Minibinder replacements against a DUF4145 domain-containing protein

The target is a DUF4145 domain-containing protein from Methanomicrobiaceae, or possibly one domain of it: MPLTIDDFRRELGECLTRAEASGMTEITIRAGDLHKALSGCYGSNHRMPVCCSAMYQAMEIGDEIVKAPLKGRGANLYIRYHLPRPGAVERQENLRQVLPRSPEPQVFADLEYLMLRHPEYAALDQIRDLARATPATVVSICRTIAEHITRMVCTRQGIQVKRMTLDEMCGIVKAYEFLDSRALAYLNTLRIMGNKAVHAEAEFLEQDRIIICSILHEYLLAVLEEDLI

The starting minibinder, our first reference, is: MRRRRRRLFRLFSSFFERFDGDDLEELYRAYRKMYRELRYEIGRNGSPRSEFLLWIAYIFIRIIERILLRRFRRRRR

In silico complex, binder last:
């Protein structure tokens, strides 16, 4: 009888449940091992793609693809699953807490408040432009503000950055670990999206404005909370 | 509620879809590191702020993984 994706889903679920009951906080599953456990016939790979699909579809927040073959399916697909697995209620509750408030007016007010506490920022007038500018211009302005903030971080650490680009400074802050992981993640997002806006490499929508402004706000908070400027 | 959640995921997905595969891999690693460090901090000294940041990292990681998986499946046509 041919094995189905549901057969592999069931076997994987049982493996994760046993690991969780044992008190493990994570487990790495190799596709070849999962396939062998269910097929009973080592060396037969005719259901390996179905096995790999079940493994990819089972991924939740926090899970990692540790290793994947070149084409993404094969016995040497390794996925690390974090334990315990989130339940349906937990997944919904996490999502409910993530749903944004009506952020546009509040984000701009919060940004203005934070920047007024640091009047040395050259981009202060640009904050007022965020409310009126097109989405692409907002993305570009947020990049510029992030650049000024990052320059201040580097300068406070004694690094000469006067003519460095944002890309160069991102390398510096990463190499010297001036920023914690969340600040670095926000900065990279602002840099990459901002570069696309400057080069007109993407079409931007109204919702992009709100998202990038929110990421800038979180970057500013991360920097200020750690007294980096 | 279900419509709002689907719309929110669509908005974030649209945002991250603009990144090429190399950029998405870079951001994936960054938000994964953020998530791990926040989980460690919450285990020692949790706060509403830390939990909110963990949630942000959680949603971004999930969206990026879904985009990468979809693009991976498309290449295998």
């Amino acid at each position: 009888m041919p094995l189905t994706i549901d057969d592999f889903r069931r076997e994987l679920g049982e493996c994760l449940t046993r690991a969780e009951a044992s008190g493990m906080t994570e487990i790495t599953i190799r596709a070849g091992d999962l396939h062998k456990a269910l097929s009973g016939c080592y060396g037969s790979n005719h259901r390996m793609p179905v096995c790999c699909s079940a493994m990819y579809q089972a991924m939740e927040i926090g899970d990692e693809i540790v290793k994947a073959p070149l084409k993404g399916r094969g016995a040497n697909l390794y996925i690390r699953y974090h334990l315990p697995r989130p339940g349906a209620v937990e997944r919904q509750e996490n999502l409910r807490q993530v749903l944004p408030r009506s952020p546009e007016p509040q984000v701009f007010a919060d940004l203005e408040y934070l920047m007024l506490r640091h009047p040395e920022y050259a981009a202060l007038d640009q904050i007022r432009d965020l409310a009126r500018a097109t989405p692409a211009t907002v993305v570009s302005i947020c990049r510029t503000i992030a650049e000024h903030i990052t320059r201040m971080v580097c300068t406070r650490q004694g690094i000469q950055v006067k003519r460095m680009t944002l890309d160069e400074m991102c390398g510096i802050v990463k190499a010297y670990e001036f920023l914690d992981s969340r600040a670095l993640a926000y900065l990279n997002t602002l840099r990459i999206m901002g570069n696309k806006a400057v080069h007109a490499e993407a079409e931007f929508l109204e919702q992009d404005r709100i998202i990038i402004c929110s990421i800038l706000h979180e970057y500013l908070l991360a920097v200020l909370e750690e007294d980096l400027i | 509620m279900r419509r709002r959640r689907r719309r929110l995921f669509r908005l974030f997905s649209s945002f991250f879809e603009r990144f090429d595969g190399d950029d998405l891999e870079e951001l994936y690693r960054a938000y994964r590191k953020m998530y791990r460090e926040l989980r460690y901090e919450i285990g020692r000294n949790g706060s509403p702020r830390s939990e909110f940041l963990l949630w942000i990292a959680y949603i971004f990681i999930r969206i990026i993984e879904r985009i990468l998986l979809r693009r991976f499946r498309r290449r295998r046509r």

All structures and binding changes here are computed rather than measured, so they may be mistaken.

1. R5N+Y28R+R62A leaves computed binding about level. Binder R5 rests against target L95, and the shorter asparagine finds no lasting partner as the binder shifts. Binder Y28 has no steady contact to lose and R62 only grazes the target, so these side chains probably contribute little. The reference stays.

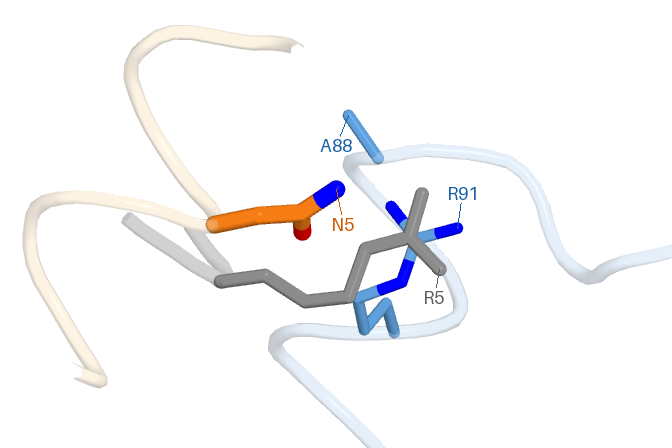
R5N near target A88 and R91, with the old binder overlaid on the new pose, the old side chain gray, the new one orange and target residues blue. Each close-up shows one of several predicted models, with close polar atoms joined by dashes; the text goes by what most predictions agree on, which may be fewer bonds.

2. With L8H+Y31K+E37Q+R39I, computed binding goes down sharply. In the reference, binder Y31 lies against target A185 and Y186 and hydrogen-bonds to T189, while binder L8 meets target P100 and binder E37 hydrogen-bonds to target S181. Putting a charged lysine where a ring was packed is a plausible cause, but the candidate cannot be placed reliably, and the other replacements may share the blame.

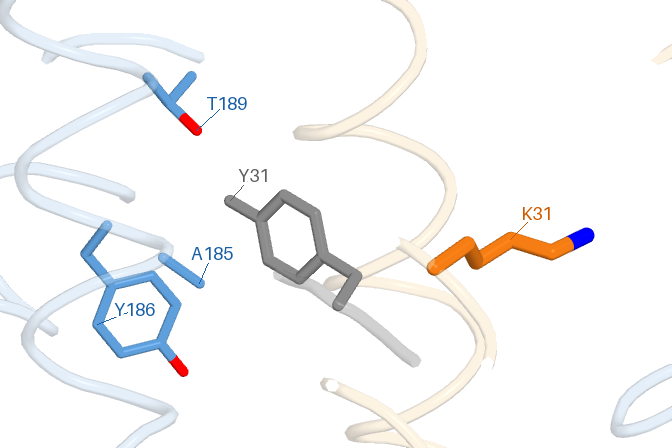
Y31K overlaid on the earlier pose, beside target A185, Y186 and T189.

3. F9W+K33T+Y35I sends computed binding far down. Binder K33 leans on target S181, binder Y35 just brushes target G62, and binder F9 has no regular partner. These light contacts do not explain so large a loss, and the candidate offers no dependable pose to inspect.

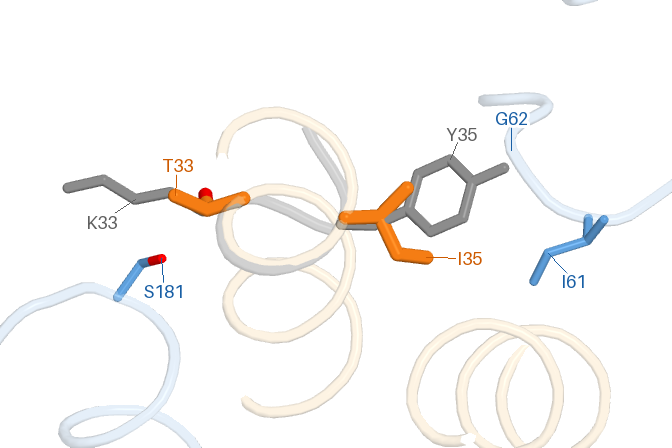
K33T+Y35I on the earlier pose, with target I61, G62 and S181.

4. For F19L+F52D, computed binding goes up by a wide margin. Leucine at binder position 19 keeps the ring's hydrophobic contacts with target I192 and M193 and adds K196. Binder position 52 trades a glancing contact with target E218 for one with V98, and as the binder resettles, its F15 reaches target D208. The smaller leucine may allow a better fit, though neither replacement is tested alone. This candidate becomes the reference.

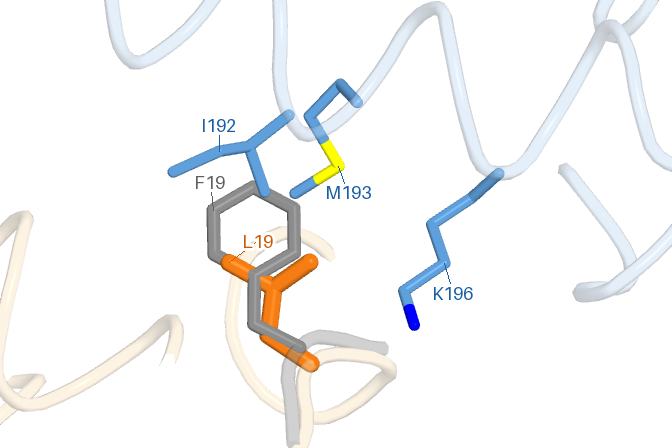
F19L against target I192, M193 and K196, with the old binder superposed on the new pose.

5. F15Y+M34Q brings computed binding down steeply, leaving no trustworthy pose. In the reference, binder F15 sits in a largely hydrophobic pocket formed by target T189, M193, D208, I211, I212 and I215. A tyrosine hydroxyl could crowd that pocket or be buried without a partner. Binder M34, which lies along target R182, turns more polar at the same time and may add to the loss.

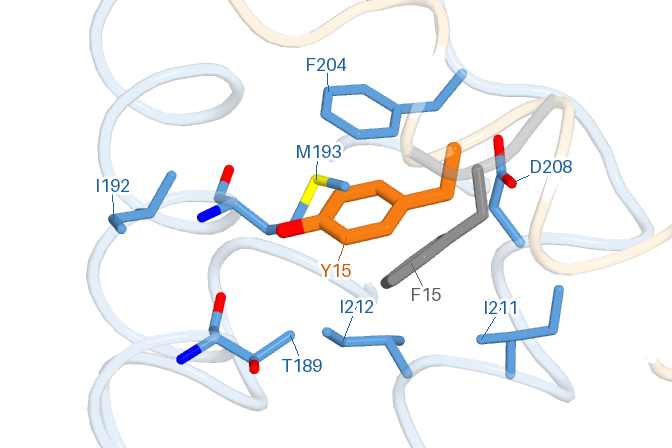
F15Y on the earlier pose, among target residues including T189, M193, D208, I211 and I212.

6. After R2L+L19Y+R39I, computed binding is much lower. Binder Y19 still meets target I192 and M193 and hydrogen-bonds to the T189 backbone, but gives up K196. As the pose moves, binder F15 leaves target D208, and binder R18 leaves target A202 and F204. Gains elsewhere, including binder I39 against target Y56, do not compensate. The bulkier ring at position 19 may be unseating its neighbours.

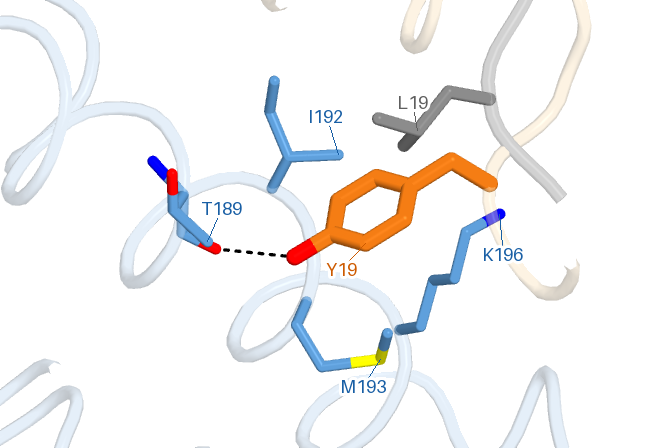
L19Y with target T189, I192, M193 and K196.

7. The candidate F15L+D23L+M34K shows a large fall in computed binding, and its placement is uncertain. Leucine would probably fill the pocket around binder F15 less completely. Replacing binder D23 removes the charge that pairs with target K196, and lysine at binder position 34 would put a positive charge beside target R182. Any of these could account for the fall.

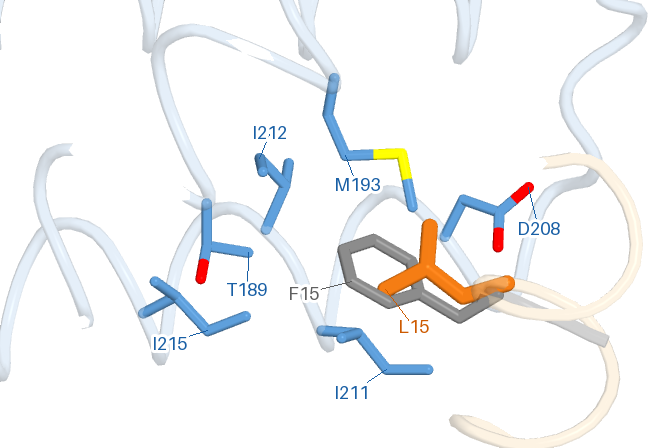
F15L overlaid on the earlier pose, amid target T189, M193, D208, I211, I212 and I215.

8. Y31E+Y40E takes computed binding a long way down, with no reliable pose. Binder Y40 has no steady partner, which points suspicion at binder Y31. Both a positive and a negative side chain there have now accompanied large losses, suggesting that the surface at target A185 and Y186 prefers an uncharged ring.

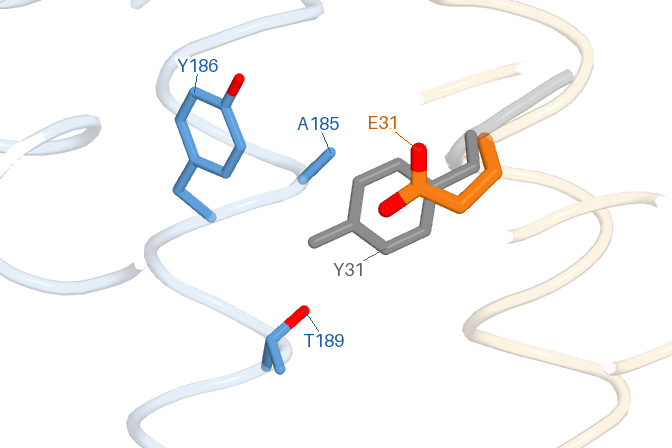
Y31E set on the earlier pose, next to target A185, Y186 and T189.

9. With R18K+A30L+M34F, computed binding goes up. Binder K18 preserves the arginine's contacts, including the salt bridge to target D208 and the hydrogen bond to the E203 backbone. Binder L30 reaches beyond target A185 to N188, and binder F34 covers target S181 and Y186 as well as R182. Fuller hydrophobic packing along the binder's second helix is the likeliest explanation, and all three replacements pass into the reference.

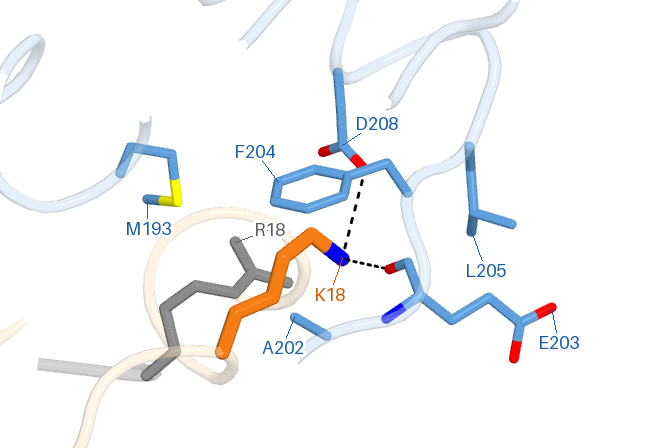
R18K with target M193, A202, E203, F204, L205 and D208.

10. L8E+L30Y+Y31F+G43F holds computed binding roughly steady. Binder F31 stays against target A185 and Y186 without the hydrogen bond to T189, so the ring seems to matter more than the hydroxyl. A cost could be masked, however, since binder Y30 adds contacts with target K174 and L184 and a hydrogen bond to N188. Binder position 8 moves from target L95 to L99, and binder F43 finds no partner. We keep the reference.

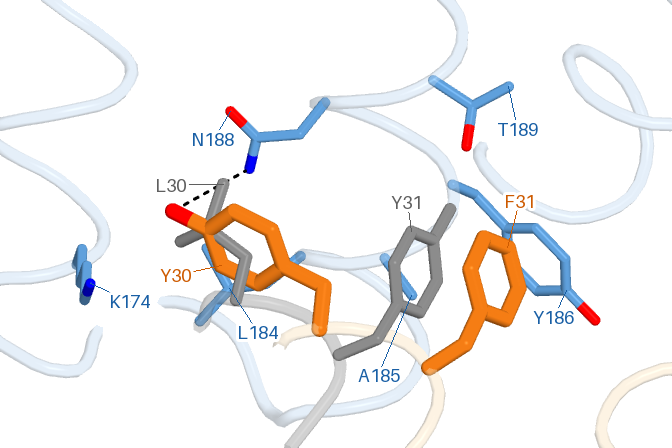
L30Y+Y31F beside target K174, L184, A185, Y186, N188 and T189.

11. Under L8N+L27Y, computed binding drops heavily and no convincing pose emerges. Binder L27 nestles among target N188, T189 and I192, where a tyrosine may simply be too large. Binder position 8 has just accepted glutamate, making L27Y the likelier cause, although this pair does not isolate it.

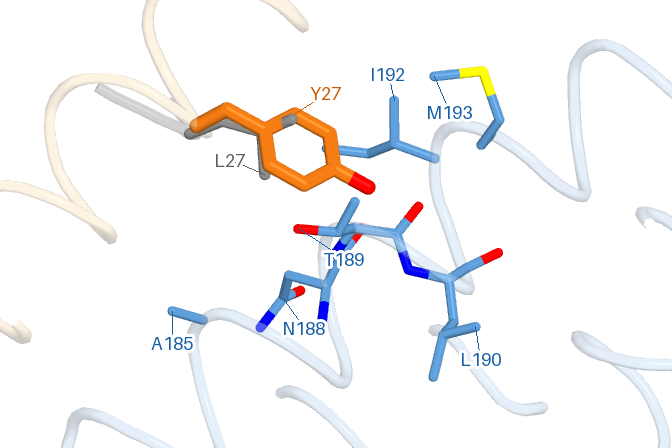
L27Y on the earlier pose, near target residues including N188, T189 and I192.

12. I56V+L69R makes no appreciable difference to computed binding. Shortening binder I56 removes only a faint touch on target Y186, and binder position 69 has no lasting contact as either leucine or arginine. Little appears to be at stake in this pose, and neither replacement is kept.

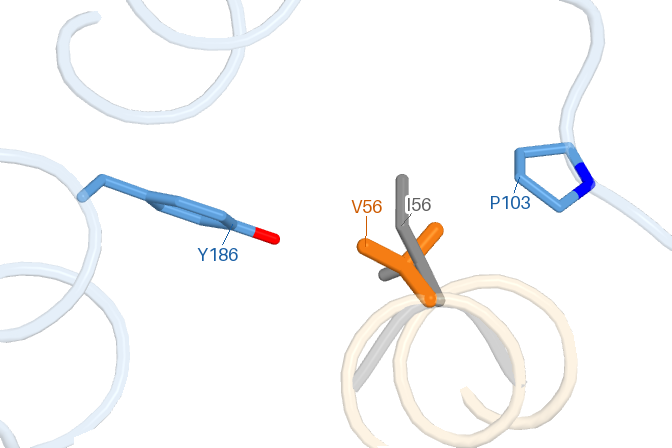
I56V near target P103 and Y186, with the old binder overlaid on the new pose.

13. S13V+D52H+L53N+I61V moves computed binding up. Where binder D52 only skims target V98, histidine lies against target Q97 and hydrogen-bonds to E218, an acid that aspartate would tend to repel. Binder N53 keeps contact with target R182, and its amide adds a hydrogen bond to Y186. In the adjusted pose, binder R49 meets target L221 and binder I56 settles against target Y186 and E218. Binder positions 13 and 61 have no steady contacts, so 52 and 53 probably drive the gain. The whole set joins the reference.

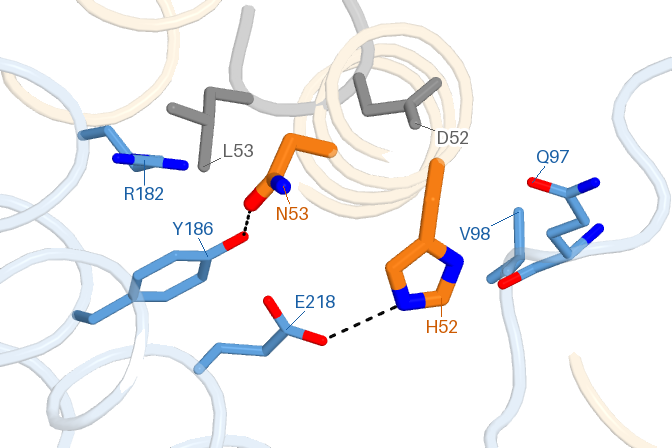
D52H+L53N with target Q97, V98, R182, Y186 and E218.

14. With S14P+N45G, computed binding stays about where it was. Binder S14 grazes target L205 and Q207, and proline grazes only L205, while binder loop position 45 stays free of steady contact. Proline often disrupts a helix, but no net cost shows here. The reference is retained.

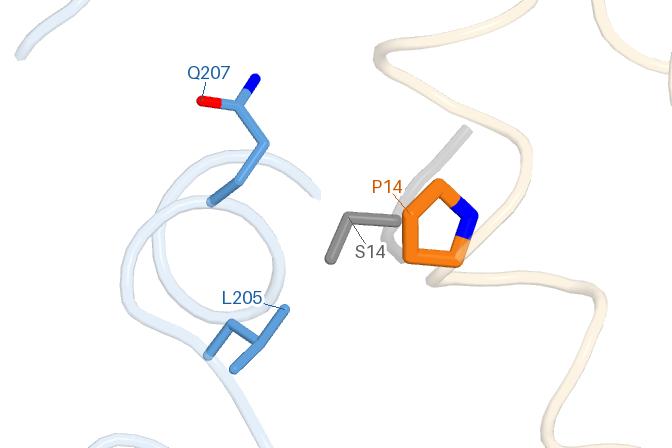
S14P beside target L205 and Q207.

15. F9V+K33Q leaves computed binding essentially unchanged. Binder position 9 has no lasting partner before or after, and glutamine at binder position 33 loosens the contact with target S181. That contact appears dispensable, and neither replacement is carried forward.

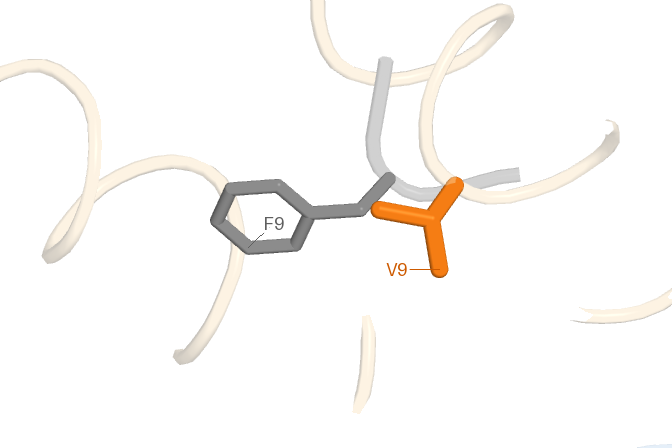
F9V, with no target residue near enough to draw.

The best design overall is candidate 13, whose computed binding is far above the start's and whose interface is confidently predicted. It carries S13V+R18K+F19L+A30L+M34F+F52H+L53N+I61V, giving this sequence: MRRRRRRLFRLFVSFFEKLDGDDLEELYRLYRKFYRELRYEIGRNGSPRSEHNLWIAYIFVRIIERILLRRFRRRRR

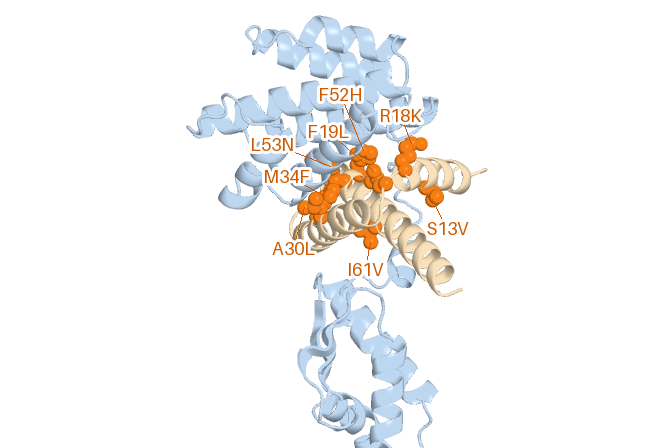
The final complex, with the target pale blue, the binder pale orange and side chains that differ from the start as orange spheres.

For this target, the predictions favor a closely fitted hydrophobic centre. Binder F15 fills the pocket around target M193, I211, I212 and I215, and binder leucines 19 and 27 both rest on target I192. The surface around target A185 and Y186 appears to want an aromatic ring at binder position 31, either tyrosine or phenylalanine, supported by a sizeable side chain at 30 and phenylalanine at 34.

Around that centre, the predictions favor complementary polar groups. A positive side chain at binder position 18 pairs with target D208, binder D20 and D23 with target K196, binder E26 with target R191, and binder R49 with target E218 and E225. Histidine at binder position 52 and asparagine at 53 supply hydrogen bonds to target E218 and Y186, respectively.

On the binder, the predictions argue against tyrosine at 15, 19 or 27, leucine at 15 or 23, a charge at 31, and glutamine or lysine at 34, although each was tried only alongside other replacements. An extra hydrogen bond seems worth having only where the central packing survives it.